Redesigning a minibinder against a spindle pole body component 110-like protein

The target is spindle pole body component 110-like, from Nicotiana sylvestris.

Target sequence: MELSQNITGMALRTLITETEREHLERRRMAIYEKMSSKYQRYRAKHRAMADIYNQDPEFQLFREGLKQREDQLERKIEELRERDEELMKVVARNSELEASLKAVEVEGLKGELNVGADKLAASVSGTASLENALRVCRSELTEEKEASNRKVAGLEGRGKELEAELYALNGQVASLREKDASRRS

Starting binder sequence: SVLRYALSRASPESRPLIREFDEALREARDSGDPDDAIFAFLDLAEDQSPEQARALFRFFQRWLSA

Predicted complex (target, then binder):
């Protein structure tokens, strides 16, 4: 019960984390697209305005400002590309680490299963040993009961022999008493 | 006022354009994106004569300095 609930909780957290990663990636792509759109728009306007602003020193300073902004956006776009490449490396390393952690967890569980199987085998062997001891004990008891029954039967037989002897002796005594009574008369 | 000063010095032809730009600049300030003001100027100026583009530019310079 607790193990099943823990596994379900881990699976739910994994699903939520994957959803959060997707949201973050979409947000980063939206920022990149906005910056790229601004960069292209500045380039287009700079070209369109060039003829109007030629020959006016105040407009030339403004044009230089626009070029600086364009260059700034280009640098930021390249910076985002570099960070995206680094993020992709981190994501790949995290995936490798997650696979390694799961492999270690699986090996641990295999070890626990092997220990449990060994314990079960020992218990089965112990039960078989006890069953054999009971079989031997029951056989010995049966032999003892049979020997006791033979001894009782022998004693009963001897008892009948003694009863017969006593009956015969009583007859002899009665006969001797009759002879003695005859002599006195 | 930067708008009032600019309107007082502007030609009759420039006044509606300066008002249109001022409105776009207010919207740009509310947007929170500093590039919007620059694009507001560039969008309006590209269809104008050089004289009108300069009038818009001089107003923009004062607006930025305020």
């Amino acid at each position: 019960m607790e193990l099943s609930q823990n596994i379900t909780g881990m699976a739910l957290r994994t699903l939520i984390t994957e959803t959060e990663r997707e949201h973050l990636e979409r947000r980063r792509m939206a920022i990149y697209e906005k910056m790229s759109s601004k960069y292209q728009r500045y380039r287009a306007k700079h070209r369109a305005m060039a003829d109007i602003y030629n020959q006016d020193p105040e407009f030339q300073l403004f044009r230089e400002g626009l070029k600086q902004r364009e260059d700034q956006l280009e640098r930021k776009i390249e910076e985002l590309r570099e960070r995206d490449e680094e993020l992709m490396k981190v994501v790949a390393r995290n995936s490798e680490l997650e696979a390694s952690l799961k492999a270690v967890e699986v090996e641990g569980l295999k070890g626990e299963l092997n220990v449990g199987a060994d314990k079960l085998a020992a218990s089965v062997s112990g039960t078989a040993s006890l069953e054999n001891a009971l079989r031997v004990c029951r056989s010995e008891l049966t032999e003892e009961k049979e020997a006791s029954n033979r001894k009782v039967a022998g004693l009963e037989g001897r008892g009948k022999e003694l009863e017969a002897e006593l009956y015969a002796l009583n007859g002899q005594v009665a006969s001797l008493r009759e002879k003695d009574a005859s002599r006195r008369s | 006022s930067v708008l009032r000063y600019a309107l007082s010095r502007a030609s009759p032809e420039s006044r509606p354009l300066i008002r249109e730009f001022d409105e776009a600049l207010r919207e740009a300030r509310d947007s929170g994106d500093p590039d919007d003001a620059i694009f507001a100027f560039l969008d309006l100026a590209e269809d104008q004569s050089p004289e009108q583009a300069r009038a818009l530019f001089r107003f923009f310079q004062r607006w930025l300095s305020a």

All structures and binding outcomes described here are computed predictions rather than measurements.

1. The variant Ile38→Thr/Asp47→Lys increases the binder's predicted affinity relative to the starting design. In the binder's third helix, Thr38 rests against target Tyr42 as isoleucine did, while position 47 has no lasting contact with either charge. The contacts do not explain the gain, and neither edit can be credited alone. Both are carried forward.

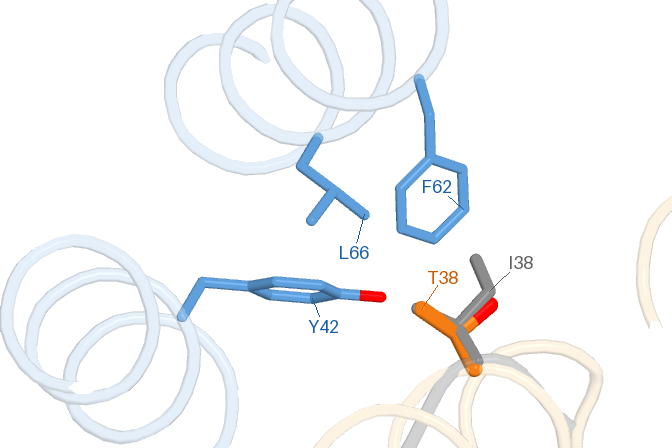
Ile38→Thr, with the old side chain in gray, the new one in orange, and target Tyr42, Phe62 and Leu66 in blue. The close-ups each come from a single predicted structure, whose polar contacts are dashed; the text counts only contacts that most of the models share.

2. After Ser31→Thr, predicted affinity for the target is essentially unchanged. Neither side chain at this site in the binder's second helix steadily touches the target. Elsewhere, binder Arg58 gains a salt bridge to target Asp56, without evident benefit. The edit is not kept.

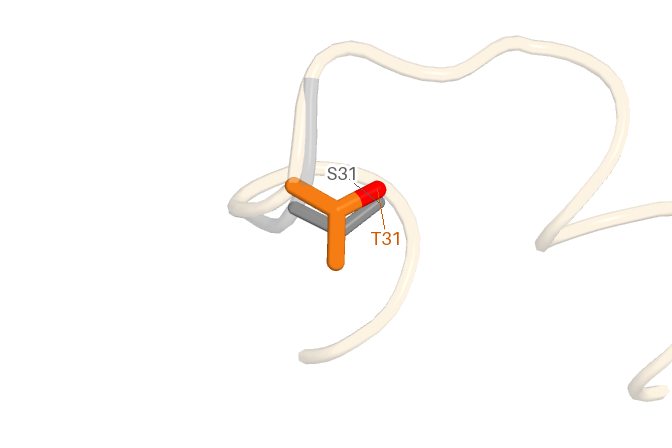
Ser31→Thr, with no target residue near enough to draw.

3. Against the best design so far, Asp43→Gln is predicted to give a poorer binder. Asp43, in the binder's third helix, forms salt bridges with target Arg41 and Lys45, whereas glutamine only grazes them. A neutral amide probably cannot replace a negative charge between two basic residues, even though binder Leu42 gains contact with target Phe62. Asp43 stays.

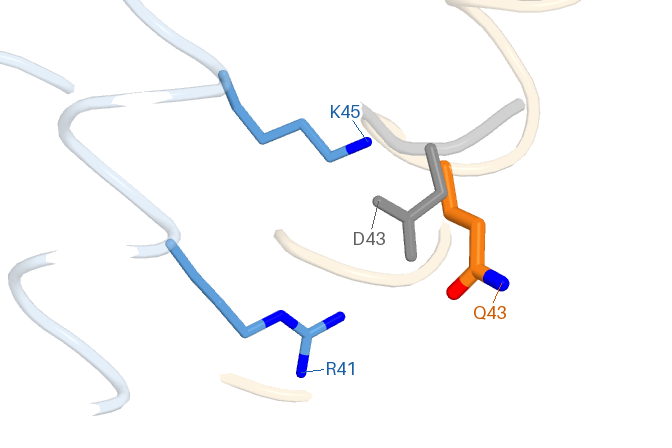
Asp43→Gln beside target Arg41 and Lys45.

4. The variant Leu42→Ile decreases modelled affinity relative to the best design so far. From the binder's third helix, both isomers lie against target Lys45, Met49 and Leu66, so the contacts alone do not explain the loss. Isoleucine branches closer to the backbone and may fit this helical site less comfortably. Leu42 stays.

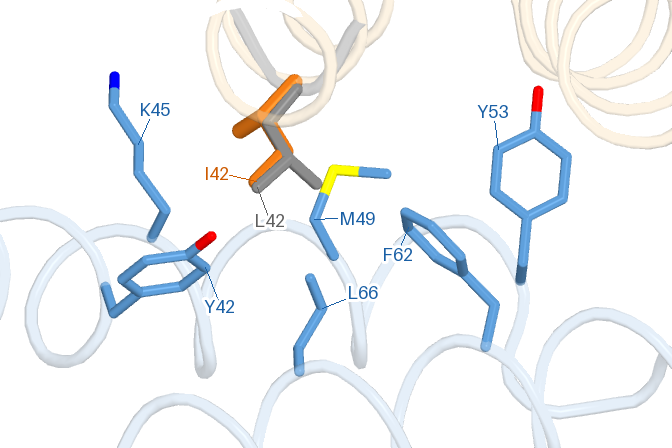
Leu42→Ile among target Tyr42, Lys45, Met49, Tyr53, Phe62 and Leu66.

5. After Arg54→Ala/Phe57→Tyr, both in the binder's fourth helix, computed affinity is about the same. Alanine gives up arginine's salt bridge to target Asp56 and most of its contact with target Phe59. Tyrosine keeps the ring against target Glu58, Phe59 and Phe62 and adds a hydrogen bond to the Glu58 backbone. Binder Leu42 and Pro50 also pick up target Phe62 and Gln55, respectively. Gains and losses may cancel, and neither edit is kept.

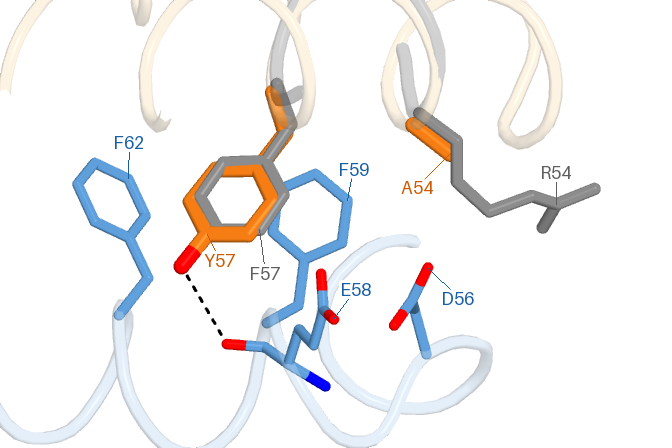
Arg54→Ala/Phe57→Tyr with target Asp56, Glu58, Phe59 and Phe62.

6. Against the best design so far, Phe60→Asn is predicted to leave binding about unchanged. This ring in the binder's fourth helix leans on target Phe62, which asparagine scarcely reaches. The contact seems dispensable, perhaps because binder Phe41 and Phe57 also cover that residue. The edit is not adopted.

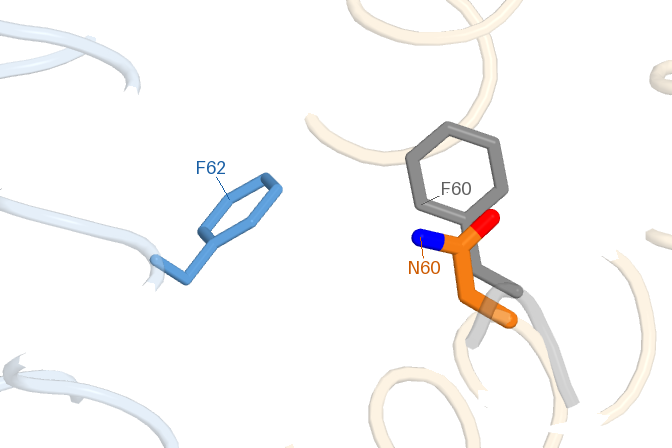
Phe60→Asn beside target Phe62.

7. The variant Asp35→Tyr/Phe60→Met sharply decreases predicted affinity, and the binder can no longer be placed reliably on the target. Before the edits, Asp35 in the binder's third helix forms salt bridges with target Lys38 and Arg69 and a hydrogen bond with target Tyr42. Since binder position 60 tolerates asparagine, losing this polar network is the likelier cause, though the edits are not separated. Both are discarded.

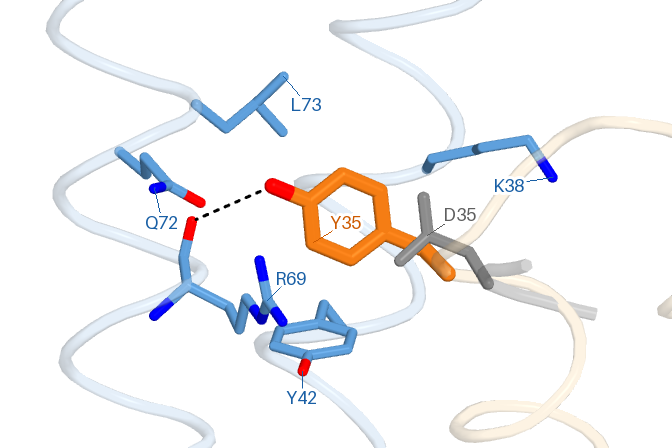
Asp35→Tyr with target Lys38, Tyr42, Arg69, Gln72 and Leu73.

8. After Asp43→Tyr, expected affinity is greatly reduced, and no dependable bound arrangement emerges. As with glutamine, the charge that pairs with target Arg41 and Lys45 is gone. The added bulk of a ring may explain why this loss is larger. The binder keeps Asp43.

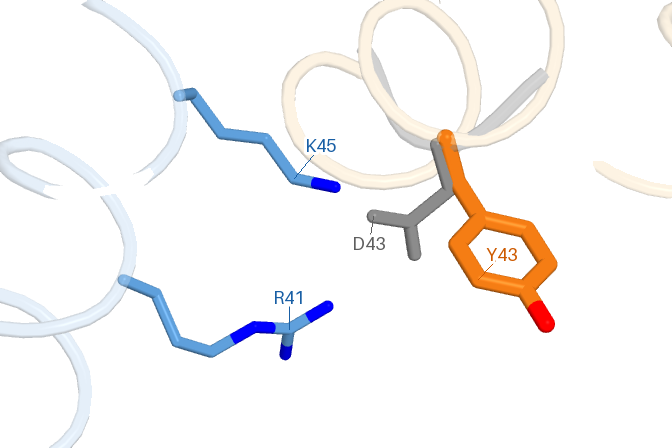
Asp43→Tyr overlaid on the earlier design's pose, with target Arg41 and Lys45.

9. Against the best design so far, Phe39→Ile is predicted to give a far poorer binder. Phe39, in the binder's third helix, lies against target Lys38, Arg41 and Tyr42; with isoleucine, the binder's placement becomes uncertain. A flat ring plausibly covers the tyrosine and the long stems of the basic side chains better than a short, branched group does. Phe39 stays.

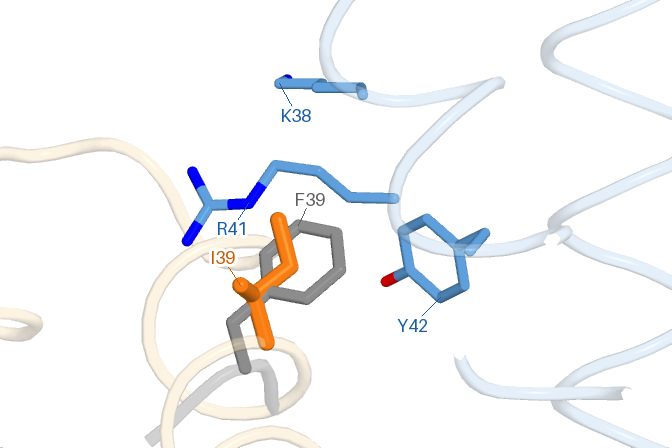
Phe39→Ile with target Lys38, Arg41 and Tyr42.

10. The variant Glu46→Leu/Pro50→Gln increases predicted affinity relative to the best design so far. Position 46, in the binder's third helix, trades a salt bridge with target Lys45 for nonpolar contact with target Ala48 and Met49. In the fourth helix, binder Gln50 reaches target Tyr53, where proline had no steady partner. Binder Leu42 also gains target Phe62, and binder Arg54 adds a salt bridge to target Glu58. Covering more nonpolar surface may be the benefit, but each edit's share is unknown. Both are carried forward.

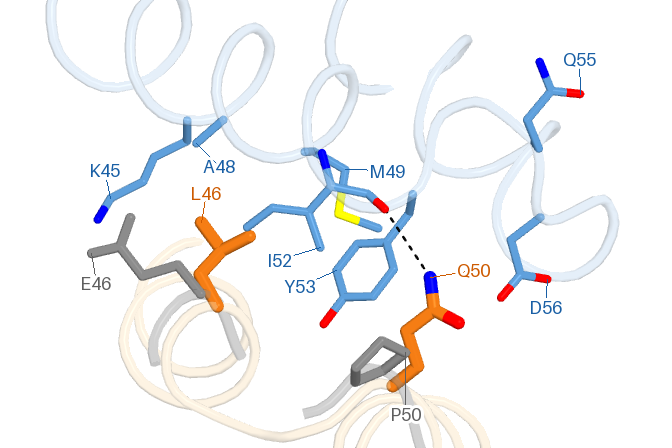
Glu46→Leu/Pro50→Gln with target residues including Lys45, Ala48, Met49 and Tyr53.

11. After Leu46→Phe, computed affinity is greatly reduced. The ring retains target Ala48 and Met49 and adds target Lys45, Ile52 and Tyr53. Further along the helix, however, binder Thr38 loses target Tyr42 and binder Phe39 loses target Lys38. The larger side chain may lever the helix out of place, so extra local contact need not help the whole interface. Leu46 stays.

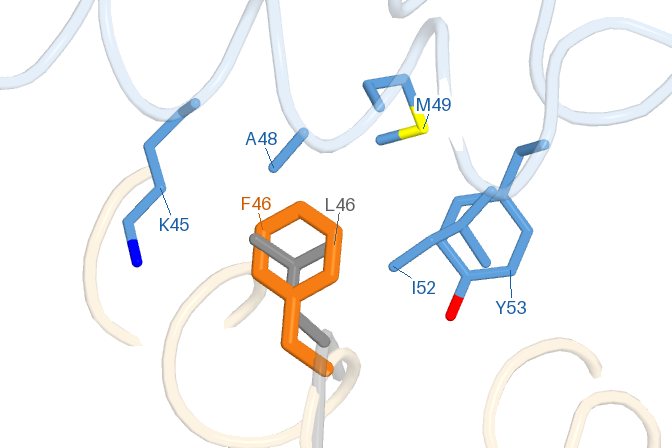
Leu46→Phe among target Lys45, Ala48, Met49, Ile52 and Tyr53.

12. Against the best design so far, Ser31→Thr is predicted to give a better binder. The residue still makes no lasting contact, while target Phe62 gains binder Thr38 as a partner and loses binder Phe60. These shifts do not clearly explain the gain. The same edit is neutral in variant 2, so its effect may be indirect and depend on binder Leu46 and Gln50. Thr31 is carried forward.

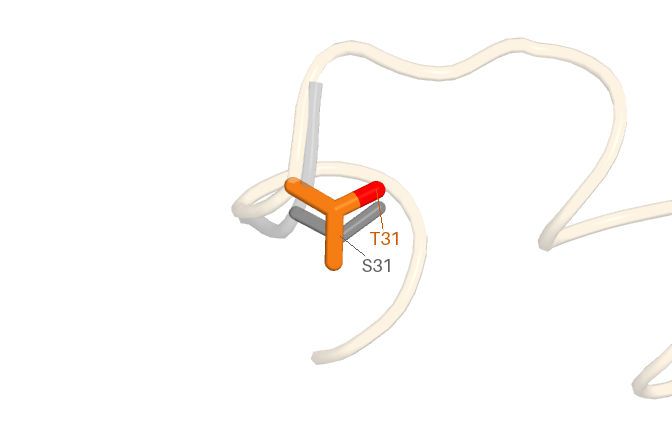
Ser31→Thr, with no target residue close enough to show.

13. The variant Phe41→Asp sharply decreases modelled affinity and leaves the bound arrangement in doubt. Phe41, in the binder's third helix, sits against target Phe62. Aspartate removes that aromatic contact and probably puts a charge where water cannot easily stabilize it. Phe41 stays.

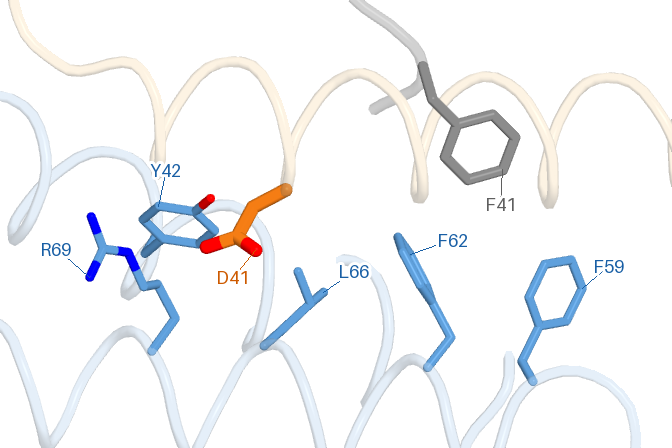
Phe41→Asp overlaid on the earlier design's pose, with target Tyr42, Phe59, Phe62, Leu66 and Arg69.

14. After Arg54→Met/Phe57→Trp, predicted affinity is much reduced. Methionine touches target Asp56 and Phe59 but loses arginine's salt bridges to target Asp56 and Glu58. Tryptophan keeps target Phe59 and Phe62 but also loses Glu58. Removing the arginine is tolerated in variant 5, alongside tyrosine and in an earlier design, so lost charge may not be the whole explanation; tryptophan's bulk could contribute. Neither edit is kept.

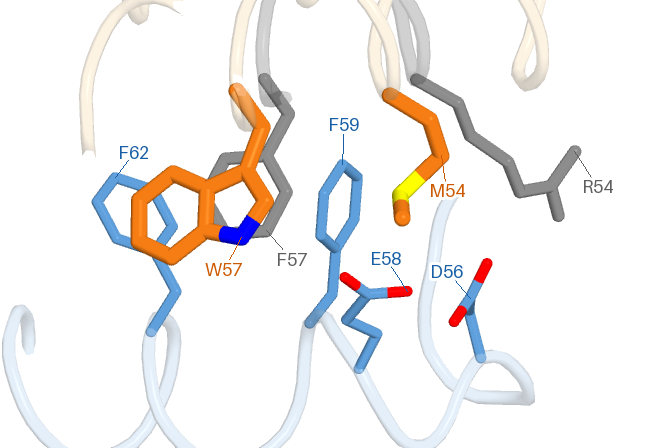
Arg54→Met/Phe57→Trp with target Asp56, Glu58, Phe59 and Phe62.

15. Against the best design so far, Phe39→Leu is predicted to give a poorer binder. Leucine holds target Arg41 and Tyr42 but misses target Lys38. Elsewhere, binder Leu42 loses target Met49, while binder Leu46 and Phe60 gain target Lys45 and Phe62, respectively. The loss is milder than with isoleucine, but both results suggest that this site needs the ring's breadth as well as its hydrophobicity. Phe39 stays.

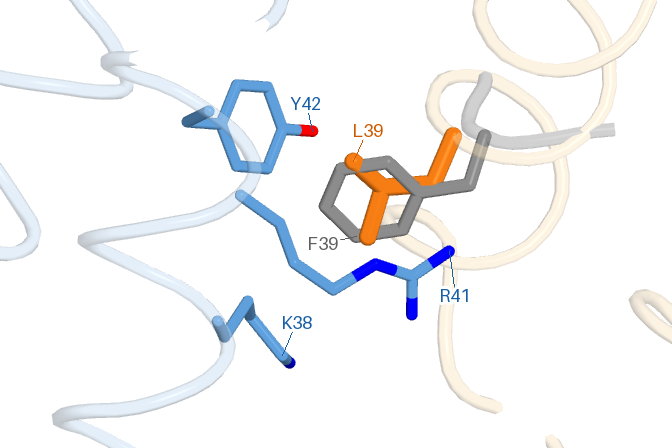
Phe39→Leu with target Lys38, Arg41 and Tyr42.

16. The variant Asp35→Leu/Arg58→His greatly decreases expected affinity, and no reliable complex is predicted. Leucine cannot reproduce aspartate's polar bonds to target Lys38, Tyr42 and Arg69. Histidine, shorter and mostly neutral, is unlikely to keep the salt bridge from the binder's fourth helix to target Glu58. The resemblance to variant 7 points toward binder Asp35, though either edit may contribute. Both are discarded.

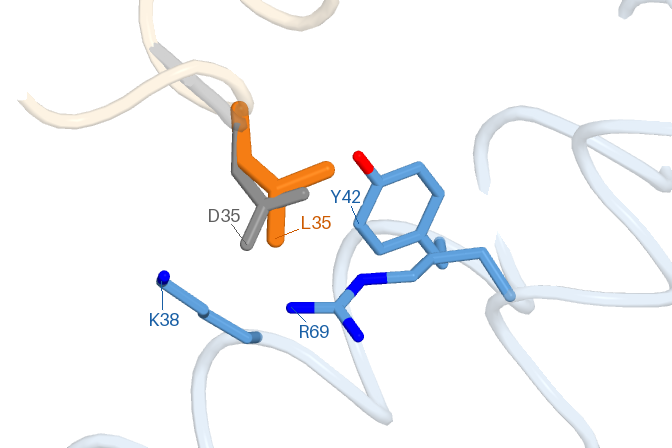
Asp35→Leu overlaid on the earlier design's pose, with target Lys38, Tyr42 and Arg69.

17. After Asp33→Gln, computed affinity is greatly reduced, and the binder's position becomes uncertain. Asp33, in the loop before the binder's third helix, forms a salt bridge with target Lys38, which neutral glutamine cannot make. Aspartate often stabilizes the start of a helix too, so the edit may cost both attraction and local structure. Asp33 stays.

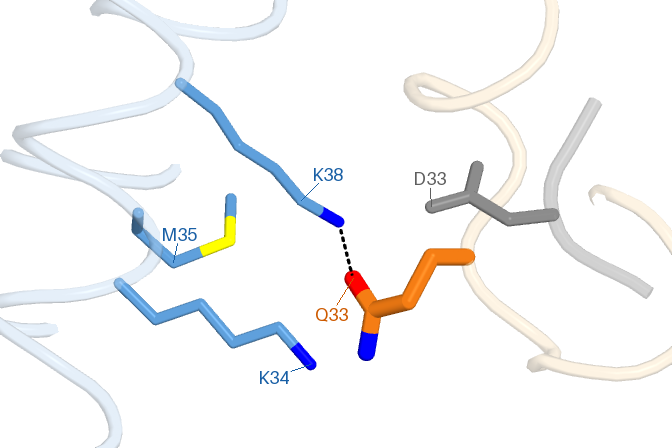
Asp33→Gln with target Lys34, Met35 and Lys38.

The best design overall is variant 12, which carries Ser31→Thr/Ile38→Thr/Glu46→Leu/Asp47→Lys/Pro50→Gln. It is predicted to bind far better than the starting design, through a confidently modelled interface.

Final binder sequence: SVLRYALSRASPESRPLIREFDEALREARDTGDPDDATFAFLDLALKQSQEQARALFRFFQRWLSA

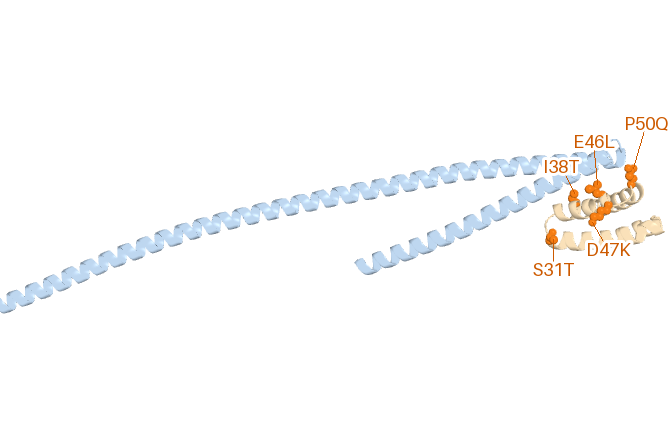
The final complex, with the target in pale blue, the binder in pale orange, and side chains that differ from the start as orange spheres.

The predictions favor a binder that meets the target's basic patch with acidic side chains. Binder Asp33 and Asp35 share target Lys38, Asp35 also engages target Tyr42 and Arg69, and binder Asp43 pairs with target Arg41 and Lys45. Between these acids, binder position 39 does best with a phenylalanine ring.

Across the nonpolar surface, the predictions favor binder Phe41 against target Phe62, and leucines at binder positions 42 and 46 around target Met49. In the fourth helix, the favored design sets Gln50 against target Ile52 and Tyr53, Phe57 against target Phe59 and Phe62, and Arg54 and Arg58 opposite the target's acidic Asp56 and Glu58, although none of these is tested alone. Binder Phe60 appears dispensable, and Thr31 seems to help indirectly.

The predictions argue against neutralizing the binder's three interface aspartates, putting an acid at position 41, replacing the ring at 39 with an aliphatic chain, using isoleucine at 42 or phenylalanine at 46, and combining methionine at 54 with tryptophan at 57.